User: A tryptophan sits in a loop beside the strands of this site on Burkholderia polyhydroxyalkanoic acid synthase. How does my nanobody meet it?

Target: MQMSFEYRIHTPPTADAFDAIANMLRQAHGDIDVDPRERRLGIRDAAGGWPLIDLSIEAAGFLLVTTLGPTRNARLDAIGRGLSEIRAPWRIDGA

Starting nanobody: EVQLVESGGGLVQPGGSLRLSCAASGFTFSSSIMSWVRQAPGKGLEWIGRIYRNGSTWYNPSLKSLVTISRDNSKNTLYLQMNSLRAEDTATYYCATLVRVGPGGLVDYWGQGTTVTVSS

Expert: That is target W50, surrounded by binder framework residues V37, L45 and W110, with each chain numbered sequentially. CDR2 faces the target around R40 and D54, while CDR3 runs along its S4 and E6. All structures and outcomes here come from computation, not experiment. Each trial mutates the reference, meaning the best binder so far.

User: Is W58→L better, worse or the same as the starting reference?

Expert: Worse, by prediction. In CDR2, W58 hydrogen-bonds to target D33 and lies against R40, G42, I43, R44, P51 and D54. The variant cannot be placed reliably, but leucine presumably lacks both the breadth and the hydrogen-bond donor that suit this patch.

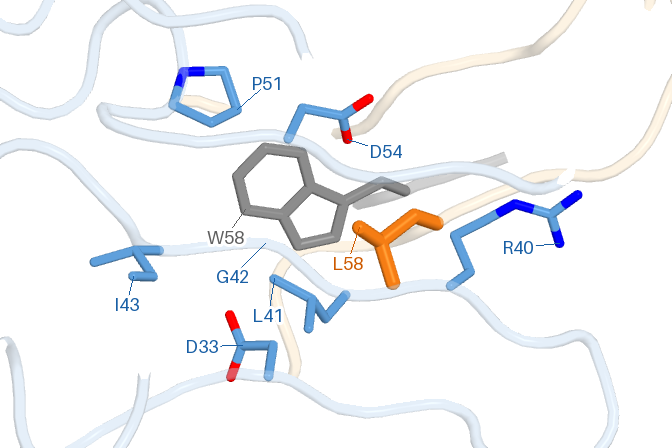
W58→L near target D33, R40, P51 and D54, with the old side chain gray, the new one orange and target residues blue. In every panel, a dashed line is a polar contact in that particular model; the text goes by what most predictions agree on, which may be fewer bonds.

User: Is binding preserved with Y52→H + W58→Q?

Expert: No, predicted binding is reduced. Y52 in CDR2 touches target R40 and S56 and hydrogen-bonds to D54. Both replacements are polar but smaller, and may cover less surface. With no dependable structure, their effects cannot be separated.

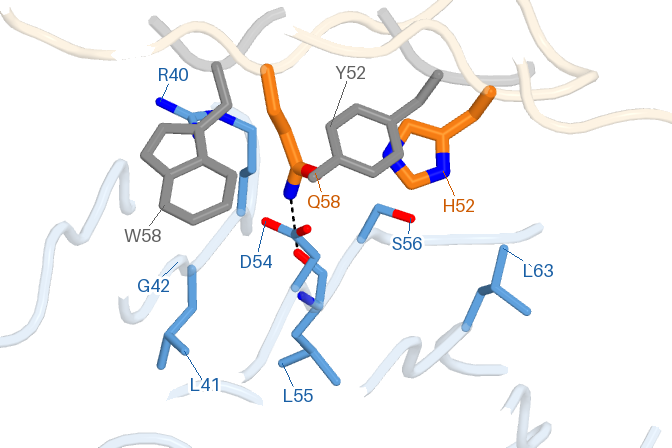
Y52→H + W58→Q near target R40, G42, D54 and S56.

User: Is I33→T + L106→Y an improvement or a regression?

Expert: A predicted regression. I33 in CDR1 only grazes target E6, L63 and V65. L106 in CDR3 pairs its backbone with target S4 and rests against S4 and E6. A bulky tyrosine might disturb that pairing, but the variant's placement is uncertain and either mutation could be responsible.

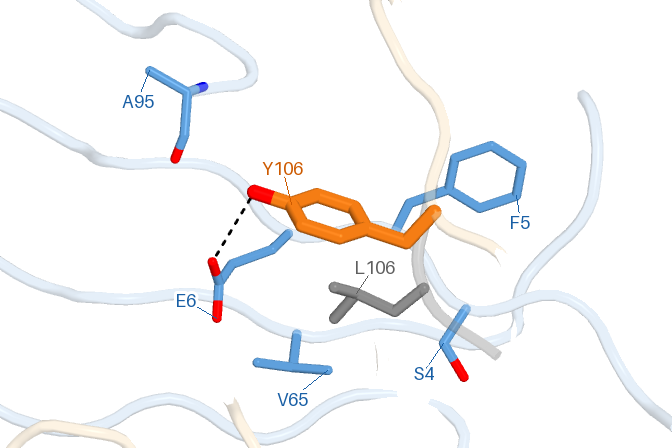
L106→Y near target S4, F5 and E6.

User: True or false: Y52→T + L98→I would favor binding.

Expert: False; it is expected to disfavor binding. Threonine may be too short to reach target D54 as tyrosine does, while L98 in CDR3 only brushes target S4 and V65. No trustworthy model shows where the new side chains go.

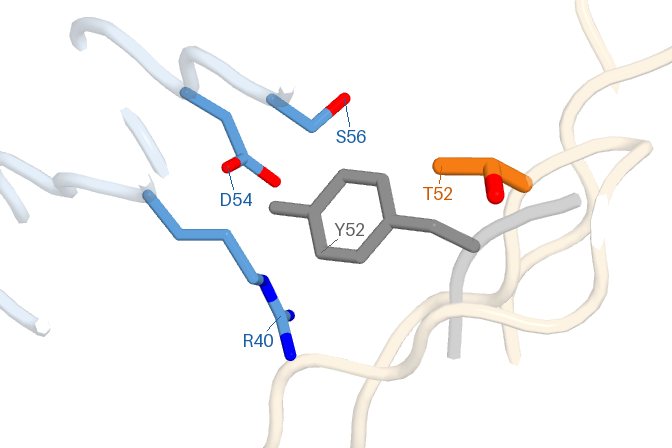
Y52→T near target R40, D54 and S56.

User: Should L98→V keep, gain or lose binding?

Expert: It is expected to lose binding. The leucine's faint contact with target S4 and V65 hardly explains this, and the variant's position is unresolved. Valine branches next to the backbone, which might alter the base of CDR3.

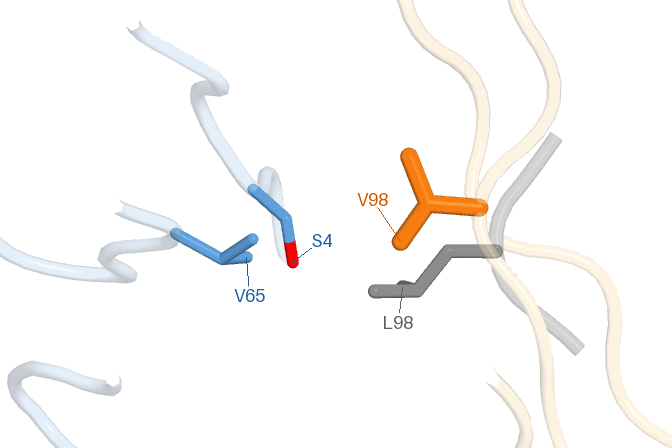
L98→V near target S4 and V65.

User: Is R53→S better, worse or the same as the reference?

Expert: It is predicted to be worse. R53 in CDR2 forms salt bridges with target E6 and E58, although it lies near the like-charged R8. The new contacts are unknown, but a short, neutral serine probably gives up more attraction than it relieves repulsion.

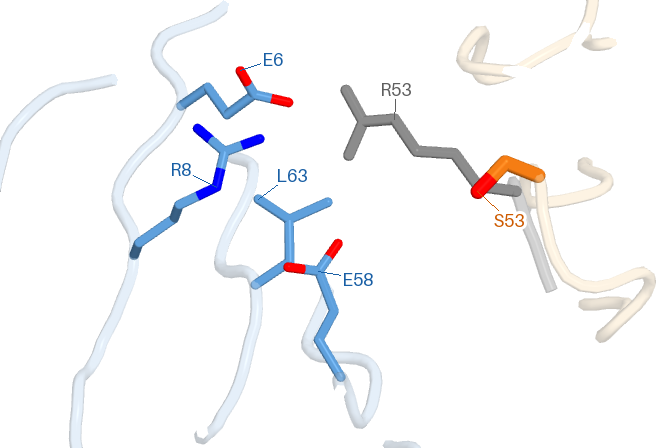
R53→S laid onto the reference pose, near target E6, R8 and E58.

User: Does R100→E + V107→Q preserve binding?

Expert: No, computed binding falls. In CDR3, R100 forms a salt bridge with target E6, close to R8, and V107 touches target M1. Reversing the charge could repel E6, while glutamine makes a hydrophobic contact polar. Neither is tested alone, and no convincing arrangement emerges.

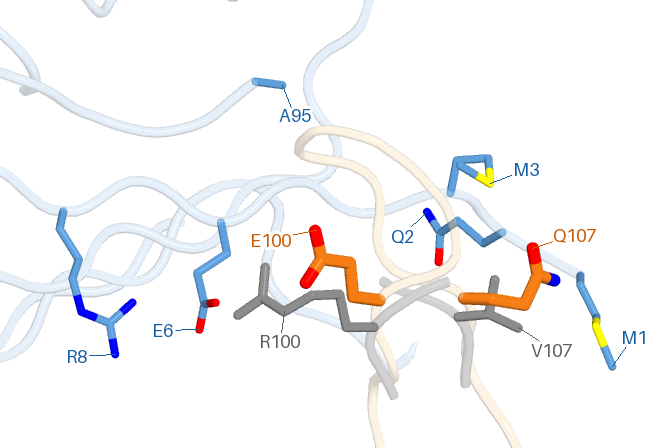
R100→E + V107→Q near target M1, E6 and R8.

User: Is Y52→F an improvement or a regression?

Expert: A regression, as modelled. Phenylalanine keeps the ring but removes the hydroxyl available to bond with target D54. Although the variant has no settled pose, this suggests that position 52 benefits from a polar group reaching that aspartate.

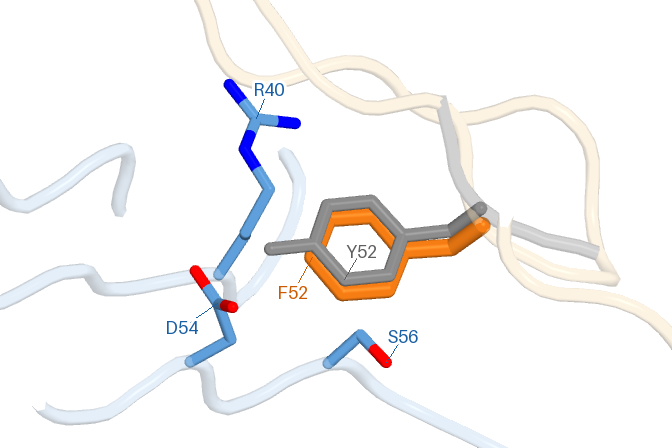
Y52→F near target R40, D54 and S56.

User: True or false: I33→R would favor binding.

Expert: False; the prediction is weaker binding. Isoleucine sits at the edge of contact with target E6, L63 and V65. Arginine could in principle pair with E6, but may be too large and charged for the hydrophobic neighbors. The modelled complex is too uncertain to tell.

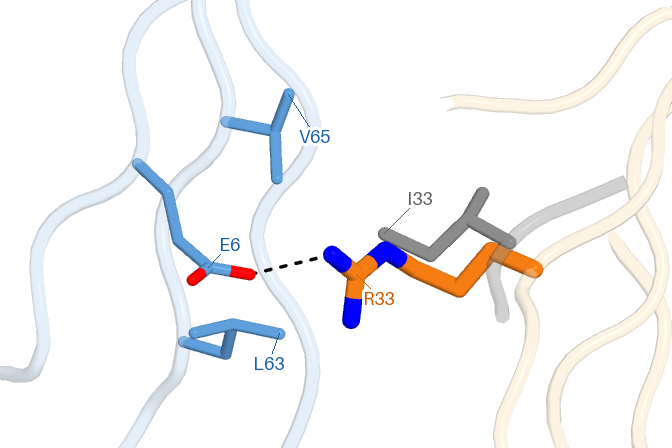
I33→R near target E6, L63 and V65.

User: Is G105→L expected to keep, gain or lose binding?

Expert: It is expected to gain binding. This CDR3 glycine scarcely meets target M3, S4 and F5, whereas leucine settles against M3 and F5. The added hydrophobic contact plausibly outweighs binder Y52 losing touch with target S56. G105→L is carried into the new reference.

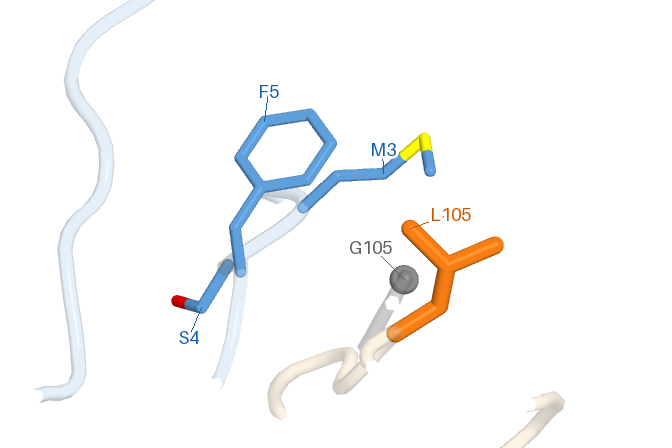
G105→L near target M3, S4 and F5.

User: Is R50→N better, worse or the same as that reference?

Expert: Worse, in the prediction. R50 in CDR2 lies against target P51 and forms a salt bridge with D54; asparagine offers only a hydrogen bond to D54. Other contacts shift too: binder S35 and A96 meet target W50 as V37 leaves it, and binder T57 loses its backbone hydrogen bond to target R40. The missing charge pair is a likely cause.

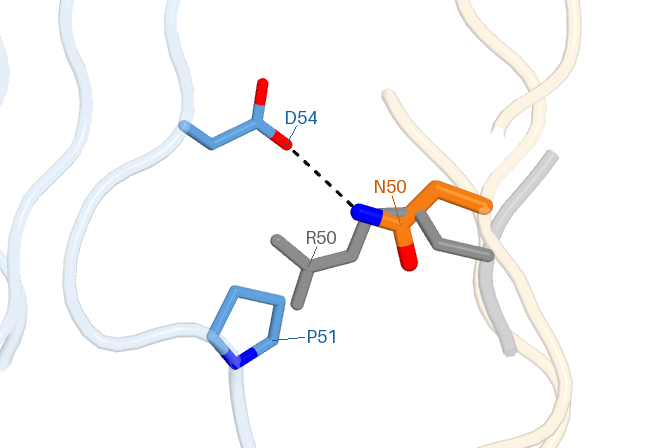
R50→N near target P51 and D54.

User: Is binding preserved with W58→H + G104→F?

Expert: No, predicted binding drops sharply. Histidine is smaller than the tryptophan spanning target D33, R44 and P51. In CDR3, G104 makes backbone hydrogen bonds with target E6 and A95, where phenylalanine may not fit. No reliable pose is available, and either mutation or both could cause the loss.

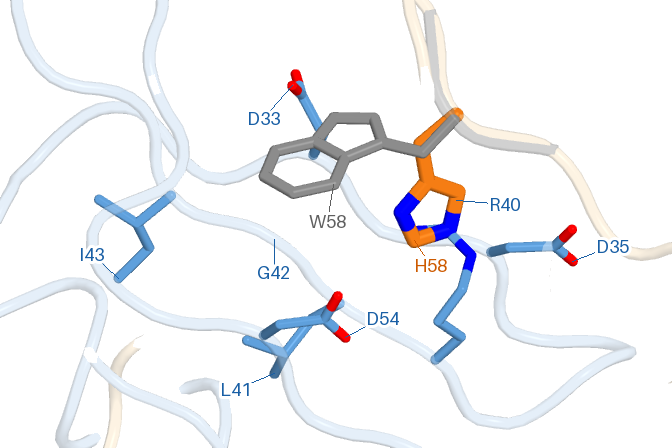
W58→H laid onto the reference pose, near target D33, R40, G42 and I43.

User: Is S31→R an improvement or a regression?

Expert: Neither; it is predicted to perform on par. This CDR1 position makes no lasting target contact with either side chain. Elsewhere, binder Y52 and R53 pick up target S56 and E58, while binder W47 and N54 let go of target G49 and E38. The reference keeps S31.

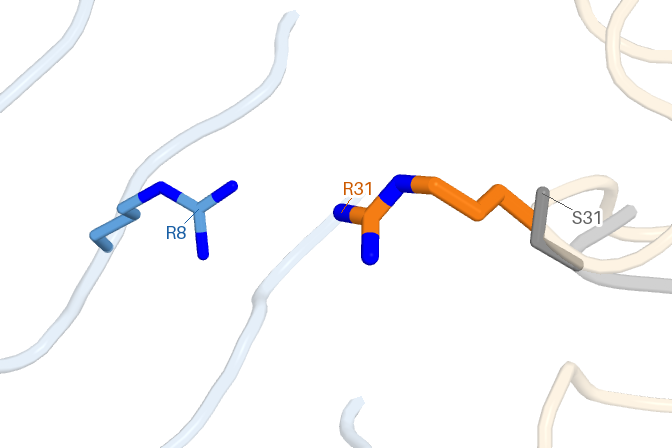
S31→R with target R8.

User: True or false: Y52→R + G104→T would favor binding.

Expert: True, and the predicted gain is large. Binder R52 replaces the hydrogen bond to target D54 with a salt bridge and touches S56, despite the nearby positive R40. Binder T104 keeps the backbone bond to target E6, loses that to A95, and adds contact with Y7 and G94.

Elsewhere, binder R53 gains a salt bridge to target E6 while nearing R8, and binder L98 closes onto target S4; contacts with target G49 and E38 are lost. Charge pairing and added packing may both help, but neither mutation is isolated. Both enter the reference.

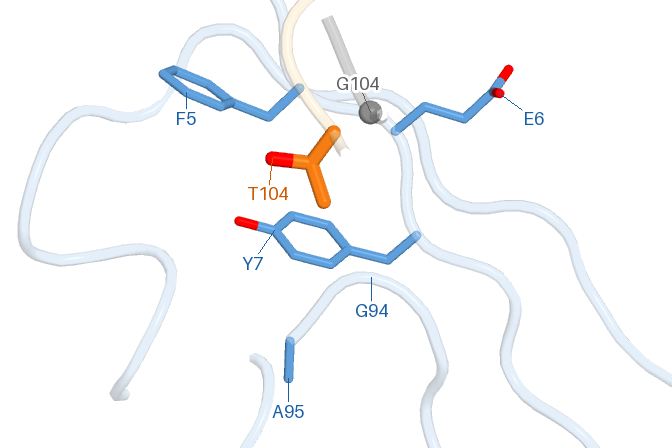
G104→T near target E6, Y7 and G94.

User: Should L98→I on its own keep, gain or lose binding?

Expert: It is expected to lose a great deal. Leucine now rests against target S4, which isoleucine hardly reaches, although binder W110 gains contact with target W50. So small a change does not fully explain the loss. As with valine, branching beside the backbone may suit this position poorly.

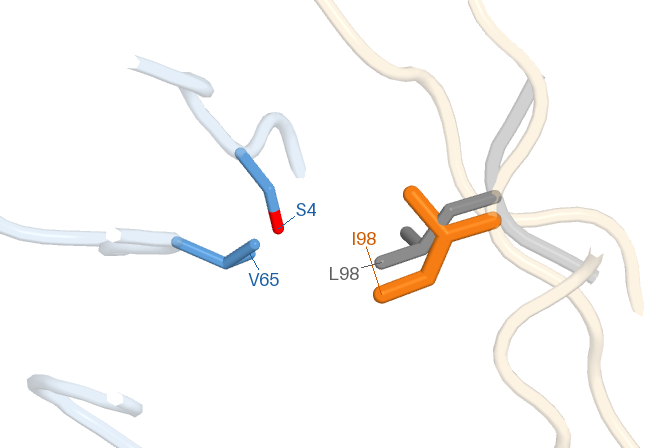
L98→I near target S4 and V65.

User: Is R52→A + R53→Y better, worse or the same as the reference?

Expert: Far worse, by prediction. These arginines form salt bridges with target D54 and E6 respectively, which neither replacement can make. Losing that attraction is a reasonable explanation, though the variant's geometry is unclear and so is each mutation's share.

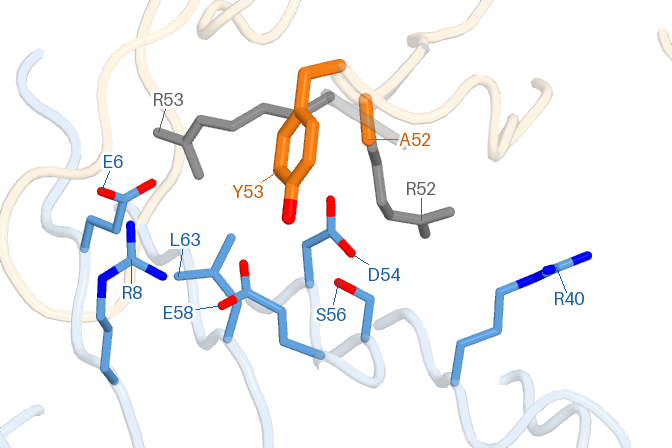
R52→A + R53→Y laid onto the reference pose, near target E6, R8, R40 and D54.

User: Is binding preserved with T104→S?

Expert: Preserved and improved, as computed. Serine retains the backbone bond to target E6 and the contact with Y7, but gives up G94. Binder R52, R53 and W110 gain contact with target R40, L63 and W50 respectively. Removing a methyl group may let the whole nanobody seat more comfortably. S104 joins the reference.

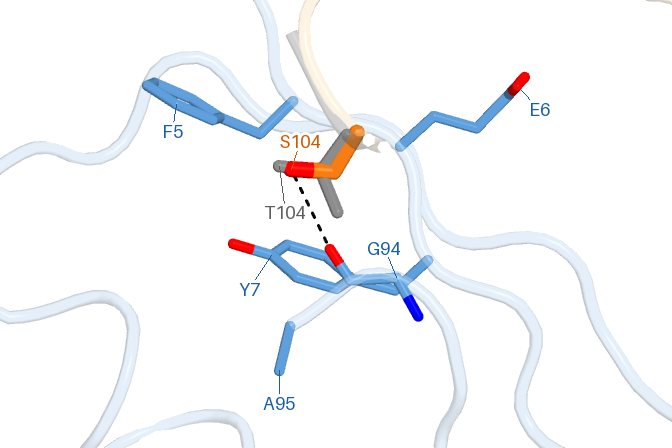
T104→S near target E6, Y7 and G94.

User: Which design is best overall?

Expert: The one carrying Y52→R + G104→S + G105→L, which is predicted to bind far better than the start and has a confidently modelled interface.

Its sequence: EVQLVESGGGLVQPGGSLRLSCAASGFTFSSSIMSWVRQAPGKGLEWIGRIRRNGSTWYNPSLKSLVTISRDNSKNTLYLQMNSLRAEDTATYYCATLVRVGPSLLVDYWGQGTTVTVSS

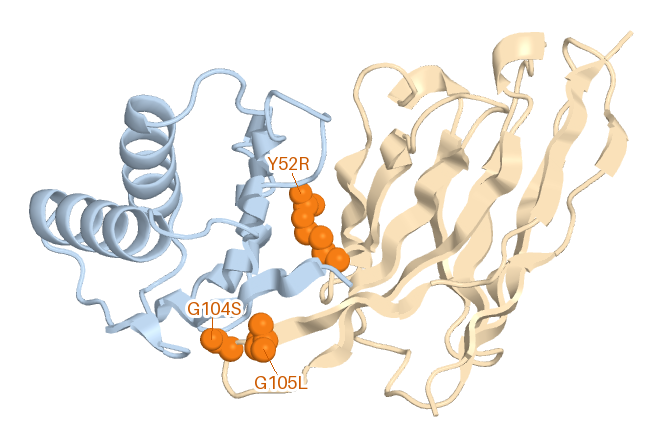
The final complex, with the target pale blue, the binder pale orange and side chains that differ from the start as orange spheres.

User: What does this target want from a binder?

Expert: The predictions favor positive side chains facing its acidic residues: binder R50 and R52 at target D54, and binder R53 and R100 at target E6, even with target arginines nearby. They also favor a broad tryptophan at binder position 58, bonded to target D33. The hydrophobic framework residues V37, L45, W47 and W110 enclose target W50, though no trial varies them.

In CDR3, binder positions 104 and 106 pair their backbones with target E6 and S4. The preferred side chains are a small serine at 104, a hydrophobic leucine at 105 against target M3 and F5, and leucine at 98. Leucine also stays at 106, though that position, like 100, is only changed alongside another.

The predictions argue against removing the binder's charge at 50 or 53, shrinking 58, using phenylalanine at 52, putting arginine at 33, or placing valine or isoleucine at 98.